# Side-chain requirements of a nanobody against a DUF3781 protein

A methionine lies beside a run of acidic side chains on a helix of the DUF3781 domain-containing protein from Flavobacteriales, marking the site examined here. All structures and all statements about binding were computed, and none was measured by experiment.

Target sequence: MNIDKTKILNNICYTELVYNRINKKLKSNLTKSEIETMLFDIINETREKFFQKIGKNFYISNTENNIRITINSYTYRIITVDRITKIENKLIKDK

Starting nanobody: EVQLVESGGGVVQPGGSLRLSCAASGFISNRPIMYWYRQAAGIERELIASINTYGITNYVDSVKGRFTISRDNSENTMYLQMNSLRAEDTGLYYCAALEFIPGSDGPITAISYWGQGTLVTVSS

This is the structural model for those sequences.
Amino acid sequence: MNIDKTKILNNICYTELVYNRINKKLKSNLTKSEIETMLFDIINETREKFFQKIGKNFYISNTENNIRITINSYTYRIITVDRITKIENKLIKDK
Amino acid sequence: EVQLVESGGGVVQPGGSLRLSCAASGFISNRPIMYWYRQAAGIERELIASINTYGITNYVDSVKGRFTISRDNSENTMYLQMNSLRAEDTGLYYCAALEFIPGSDGPITAISYWGQGTLVTVSS
């Protein structure tokens, strides 16, 4: 069963407390609006093969932006984000 | 067309500091992820730091605590502040960038860009 990116993007919701958690996790000082725009854009840029459902949560891993996003699969609530700390020592190649 | 132009390289003694700049122009999406790479003689080019348009950074372990990547989105300029320089930091430093561009039928296309490099020499 494919995880539906469009459904996630249309239904994302936030609790008041999650914004401070996100800034703490990312070592950032973004406004609520900037956080919402950032997560929307990162989800939209992430290929669906990097979406996983594990238990009750979706996990969206974007190594280029160094972020993993955790979303409740029932409510579409942003639960948390995490920094992806392993850096890949590979060249960016494009022809 | 995208252009990345590095500046600020030079000769510095061990323990010294340098600040590199990368002036960028021509991005399609205005949301590139930007990178510093370096290449020492006889070694493969290595990624040393990254920063996305939202300011999320990452560093290779060998430069953590010594180098700081930053960007000014209003001027499309990225910086690398290099402190406590060591002989092993000698090399050609490249600015690079990655853009994600939506495809016409839905897939995301990634396009990469490279600068020409600026030379950093750490020697006594």

Residues are numbered sequentially along each chain, without an antibody numbering scheme. The methionine, target Met38, shared its helix with Asp41 and Glu45. The binder's CDR loops covered this helix and target Glu64 to Asn66, while its framework met the target's C-terminal tail.

(1) The first design combined binder Tyr54 to Lys in CDR2 with Ile108 to Val and Ile111 to Leu in CDR3. Tyr54 had rested on target Met38 and hydrogen-bonded to Asp41, Ile108 had touched target Glu45, and Ile111 had no consistent partner. The design scored far below the start, and no reliable complex emerged. Loss of the tyrosine was a plausible cause, but the replacements were not separated.

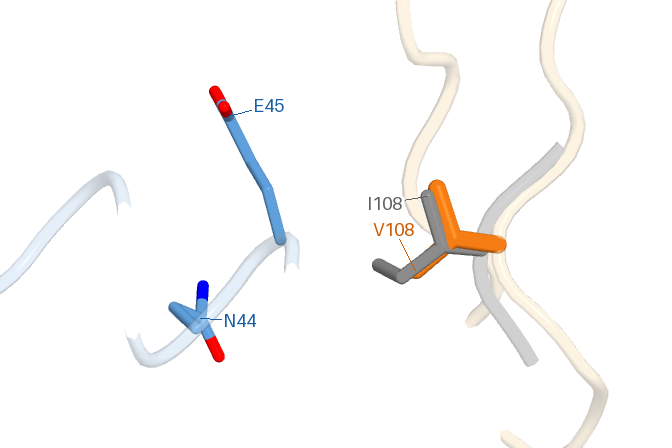
Binder Ile108 to Val is overlaid on the earlier pose near target Asn44 and Glu45, with the old side chain gray, the new one orange and target residues blue. Here and below, any dashes link polar atoms that lie close in one sampled model; some don't hold up in repeat predictions, and the text doesn't count them.

(2) Arg31 to Ser replaced a CDR1 residue that formed salt bridges with target Asp41 and Glu45. Binding was predicted to be much weaker. The binder could not be placed with confidence, probably because a short, neutral serine cannot pair with these carboxylates as arginine does.

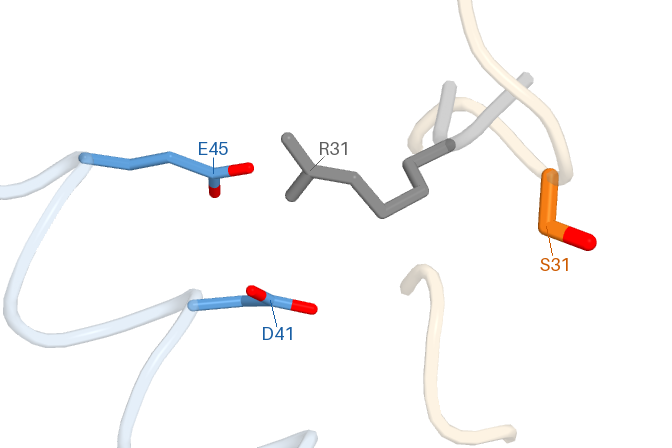
Binder Arg31 to Ser is overlaid on the earlier pose beside target Asp41 and Glu45.

(3) Binder Arg31 to Tyr put an aromatic ring in place of the same partner of target Asp41 and Glu45. By the model, this design was far less likely to bind. It found no dependable position, suggesting that bulk and a hydroxyl could not substitute for positive charge.

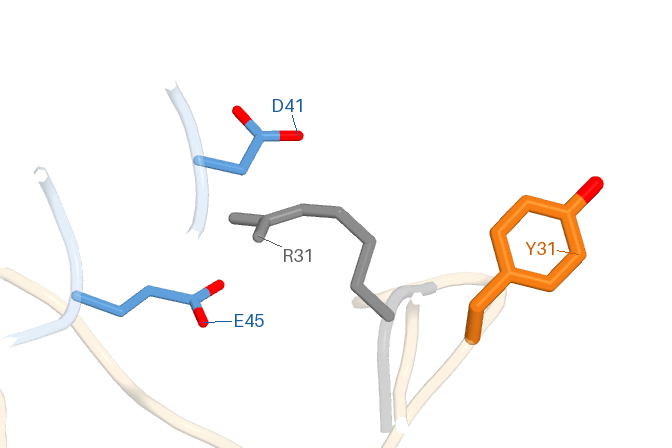
Binder Arg31 to Tyr is superimposed on the earlier pose with target Asp41 and Glu45.

(4) Binder Tyr54 to Arg exchanged the side chain that met target Met38 and Asp41. The replacement was predicted to destabilize the complex severely, and the binding arrangement became uncertain. Despite the nearby aspartate, a flexible cation apparently could not replace a ring lying against methionine, a reading also consistent with the earlier lysine.

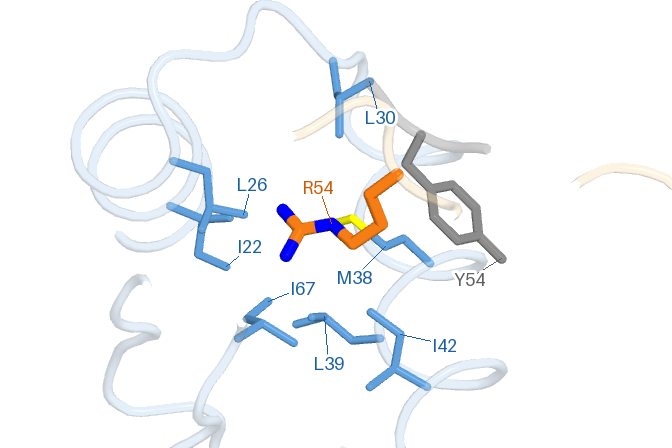
Binder Tyr54 to Arg is overlaid on the earlier pose among target residues including Leu26, Leu30, Met38 and Ile67.

(5) Ile111 to Tyr altered a CDR3 position with no persistent target contact. The design scored above the start and became the best design so far. The tyrosine only grazed target Asp94. Elsewhere, binder Asn58 gained packing against target Thr85 and a hydrogen bond to its backbone, binder Ala96 met target Ile92, and binder Val60 left target Ile87. The benefit may therefore have come indirectly, from a resettling of the interface.

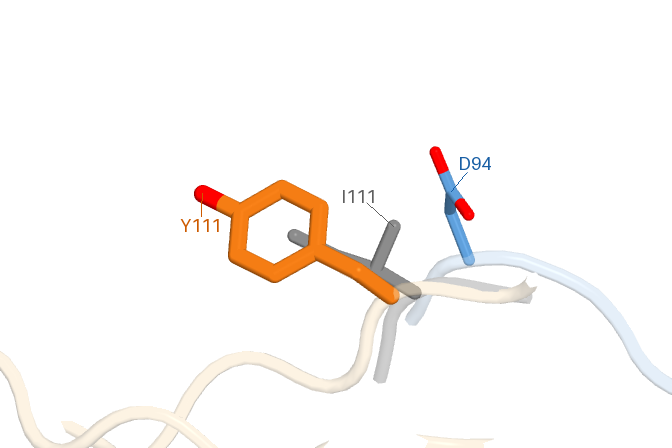
Binder Ile111 to Tyr is shown with target Asp94.

(6) With Tyr111 carried forward, Asn58 to Asp was made in CDR2. The asparagine had lain against target Asn66, Thr85 and Ile87, hydrogen-bonding to Asn66 and the backbones of Ile84 and Thr85. The design was predicted to bind far more weakly than the best design so far and gave no trustworthy complex. Aspartate keeps the shape but adds charge and removes a hydrogen-bond donor, which probably disrupted this network.

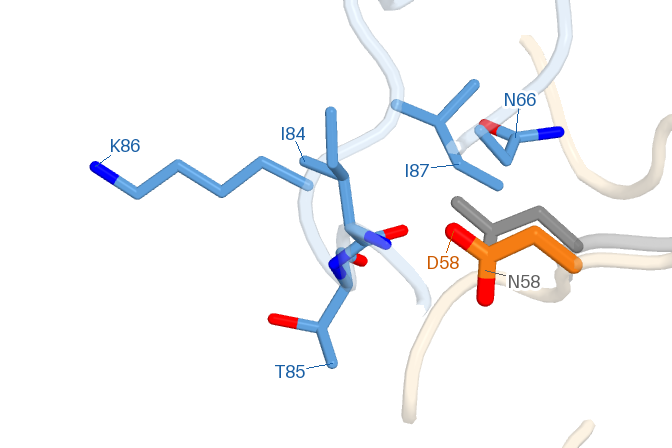
Binder Asn58 to Asp is shown with target Asn66 and Ile84 through Ile87.

(7) Binder Asn58 to Ile placed a hydrocarbon where the amide had bonded to target Asn66, Ile84 and Thr85. It scored far below the best design so far, with no well-defined placement. Together with the aspartate result, this suggested that the position depended on the amide's hydrogen bonding.

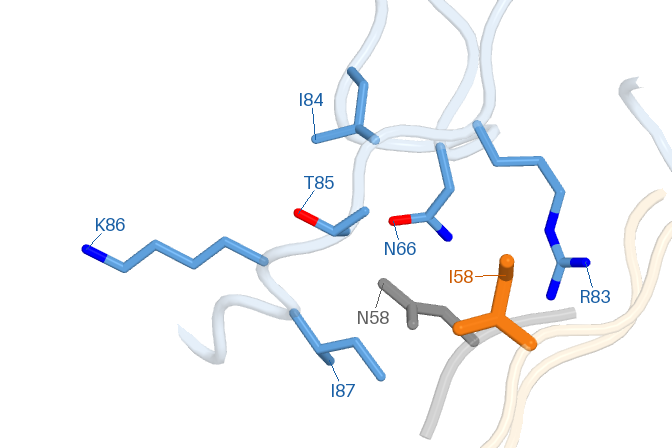
Binder Asn58 to Ile is shown with target Asn66 and Arg83 through Ile87.

(8) Ile28 to Thr in CDR1 accompanied Pro107 to Asp and Tyr111 to Thr in CDR3. Of the old residues, only Tyr111 had even a light contact, with target Asp94. The combination was predicted to destabilize the complex. Thr111 still brushed Asp94, but binder Ser112 lost its hydrogen bond to that residue's backbone. A change in CDR3 shape was possible, although no single replacement could be blamed.

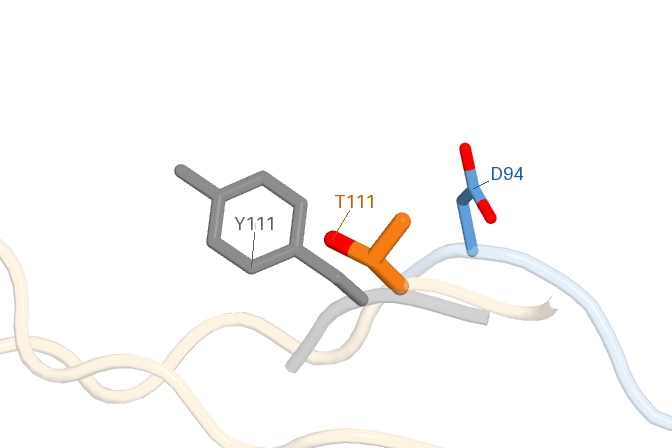
Binder Tyr111 to Thr appears beside target Asp94.

(9) Ser112 to His enlarged a CDR3 residue that nestled against target Ile92 and Lys93 and hydrogen-bonded to Asp94 through backbone and side chain. The model made binding much less likely. Histidine held no lasting contact, and binder Tyr37, Arg45 and Ala96 lost interactions with target Leu91 or Ile92. The ring probably kept the tail from lying close to the binder.

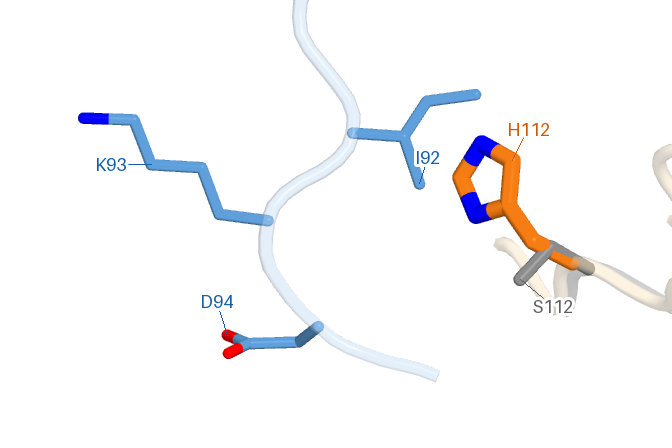
Binder Ser112 to His is shown with target Ile92, Lys93 and Asp94.

(10) Binder Asn58 to Ile was combined with Leu98 to Glu and Ile108 to Tyr in CDR3. On the target, Asn58 had held the network around Asn66, Leu98 had touched Glu64 and Ile92, and Ile108 had touched Asn44 and Glu45. The design scored far below the best design so far and could not be positioned reliably. Ile58 alone had been enough for such a loss, so little could be learned about its companions.

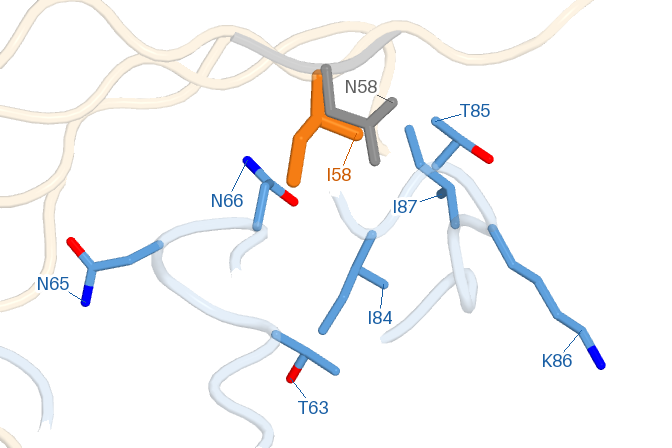
Binder Asn58 to Ile is overlaid on the earlier pose near target residues including Asn66, Ile84, Thr85 and Ile87.

(11) Asn52 to Ser shortened a CDR2 side chain that hydrogen-bonded to target Asn65. Much weaker binding was predicted, and no convincing complex was obtained. Serine is also polar, but it probably lacked the reach or geometry to preserve the bond.

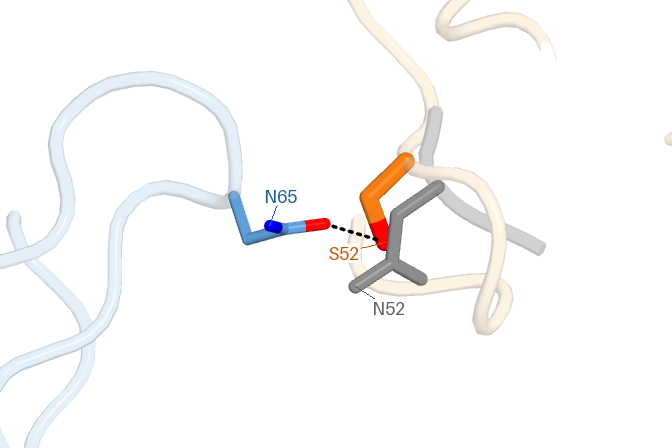
Binder Asn52 to Ser appears beside target Asn65.

(12) Binder Ser112 to Tyr again changed the residue lying along target Ile92, Lys93 and Asp94. It was predicted to destabilize the complex greatly. The tyrosine leaned on target Lys90 and Ile92 without bonding to Asp94. Binder Tyr37 traded its contacts with target Lys90 and Leu91 for a hydrogen bond to Asn89, and binder Tyr35 left target Ile92. As with histidine, a large ring seemed to displace the tail.

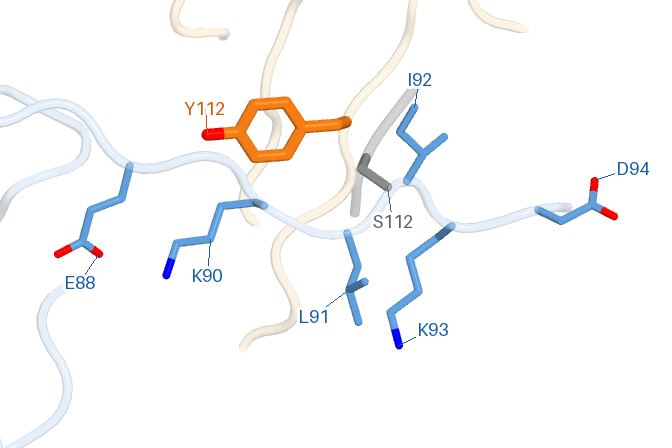
Binder Ser112 to Tyr is shown with target Glu88 and Lys90 through Asp94.

(13) Binder Arg31 to Gly removed the side chain that lay against target Asp41 and paired with its charge and that of Glu45. By the model, the design was far less likely to bind. Glycine made no steady contact, and the tail contacts around target Leu91 and Ile92 were rearranged. Loss of the salt bridges was the simplest explanation common to serine, tyrosine and glycine.

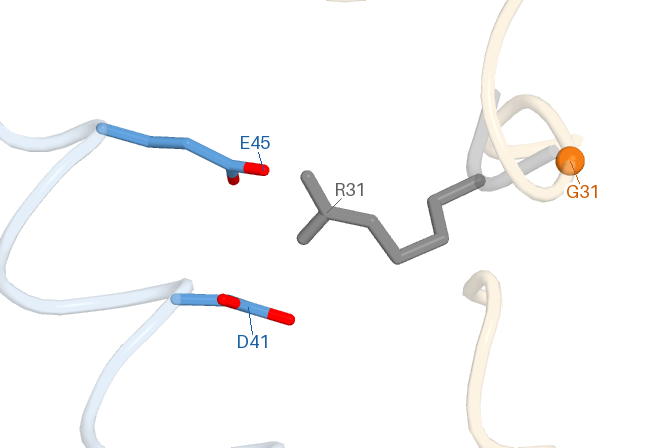
Binder Arg31 to Gly is shown with target Asp41 and Glu45.

(14) Phe100 to Ile exchanged a CDR3 ring resting on target Glu45 and Glu64 for a branched aliphatic group. The design was predicted to bind more tightly, and the replacement was kept. Isoleucine retained those partners, binder Pro102 reached target Asn44 and Glu45, and binder Ile108 shifted from target Asn44 to Thr46. The smaller side chain may have let the loop settle closer to the helix.

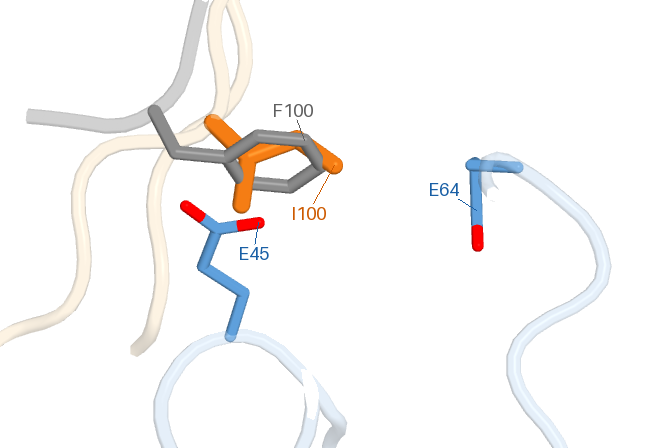
Binder Phe100 to Ile is shown with target Glu45 and Glu64.

(15) Binder Leu98 to Tyr enlarged the CDR3 residue touching target Glu64 and Ile92. It scored far below the best design so far. Tyrosine kept the same partners, while binder Ala96 lost target Ile92. Crowding was possible, but the contacts did not explain so large a loss.

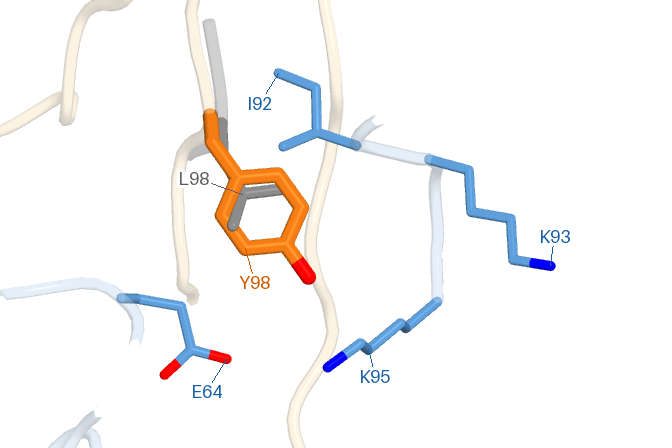
Binder Leu98 to Tyr is shown with target Glu64, Ile92, Lys93 and Lys95.

(16) Ile28 to Thr in CDR1, Ser50 to Tyr in CDR2 and Pro102 to Val in CDR3 were made together. Ile28 had no regular partner, Ser50 had hydrogen-bonded to target Asn66, and Pro102 had touched target Asn44 and Glu45. The set was predicted to stabilize the complex and was carried forward. Tyr50 lay against target Asn66 and Ile87, Val102 kept proline's partners, and Thr28 remained unengaged. Binder Ile56 gained target Met38, while binder Asn58 exchanged its contacts with target Ile84 and Thr85 for a hydrogen bond to Arg83. The added aromatic surface may have helped, but its contribution was not isolated.

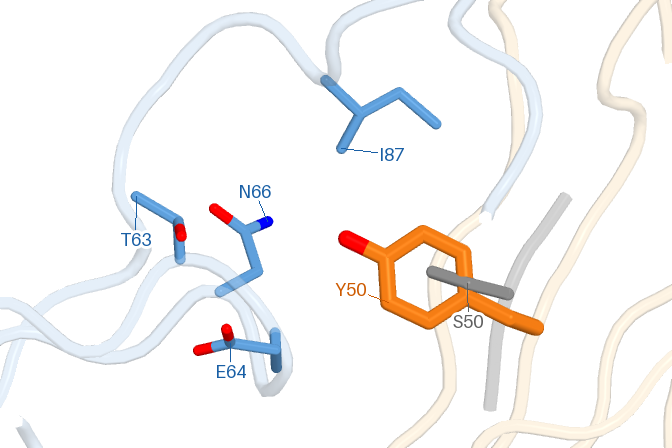
Binder Ser50 to Tyr is shown with target Thr63, Glu64, Asn66 and Ile87.

(17) Binder Leu98 to His put a polar ring where leucine met target Glu64 and Ile92. The design was predicted to bind far more weakly. Histidine only skimmed target Glu64 and Asp94. Although binder Tyr37 gained packing on target Ile92, binder Ala96 and Ile100 lost target Ile92 and Glu64, respectively, and binder Ala110 lost its backbone bond to target Lys95. With the tyrosine result, this suggested that leucine's aliphatic shape fitted better than a flat ring.

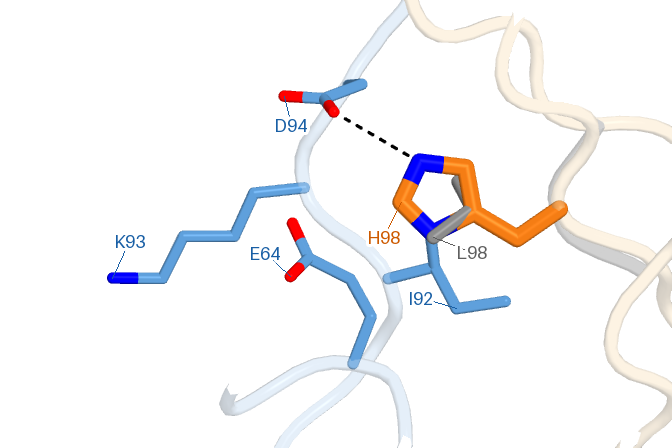
Binder Leu98 to His is shown with target Glu64, Ile92, Lys93 and Asp94.

Design 16 was the best overall and scored far above the start. It carried Ile28 to Thr, Ser50 to Tyr, Phe100 to Ile, Pro102 to Val and Ile111 to Tyr, and its interface was predicted with confidence.

Final sequence: EVQLVESGGGVVQPGGSLRLSCAASGFTSNRPIMYWYRQAAGIERELIAYINTYGITNYVDSVKGRFTISRDNSENTMYLQMNSLRAEDTGLYYCAALEIIVGSDGPITAYSYWGQGTLVTVSS

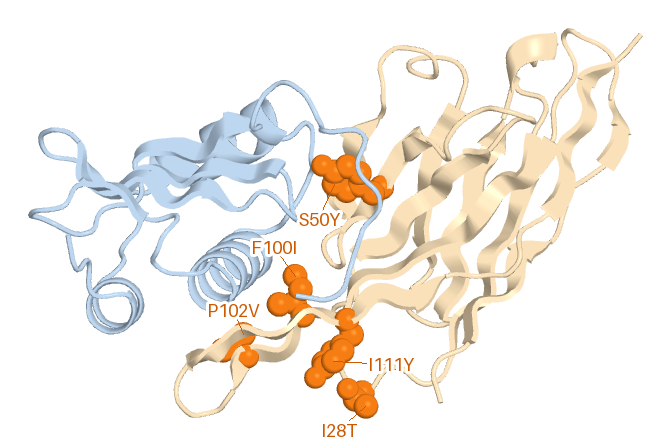
The whole final complex is shown with the target pale blue, the binder pale orange and the side chains that differ from the start as orange spheres.

The predictions favored a binder with arginine at position 31 to pair with target Asp41 and Glu45, and tyrosine at 54 to cover target Met38 and bond to Asp41. They favored asparagines at 52 and 58, whose amides engaged target Asn65, Asn66 and Arg83. Along the target's tail, they favored a small serine at 112 and an aliphatic leucine at 98, with the unvaried framework residues Tyr37 and Trp114 meeting target Leu91 and Ile92. Isoleucine at 100 and tyrosine at 111 each improved the prediction, whereas tyrosine at 50 was supported only as part of a set. The changes to avoid, by the model, were removing the charge at 31, introducing a cation at 54, giving up the amide at 52 or 58, and placing a ring at 98 or 112.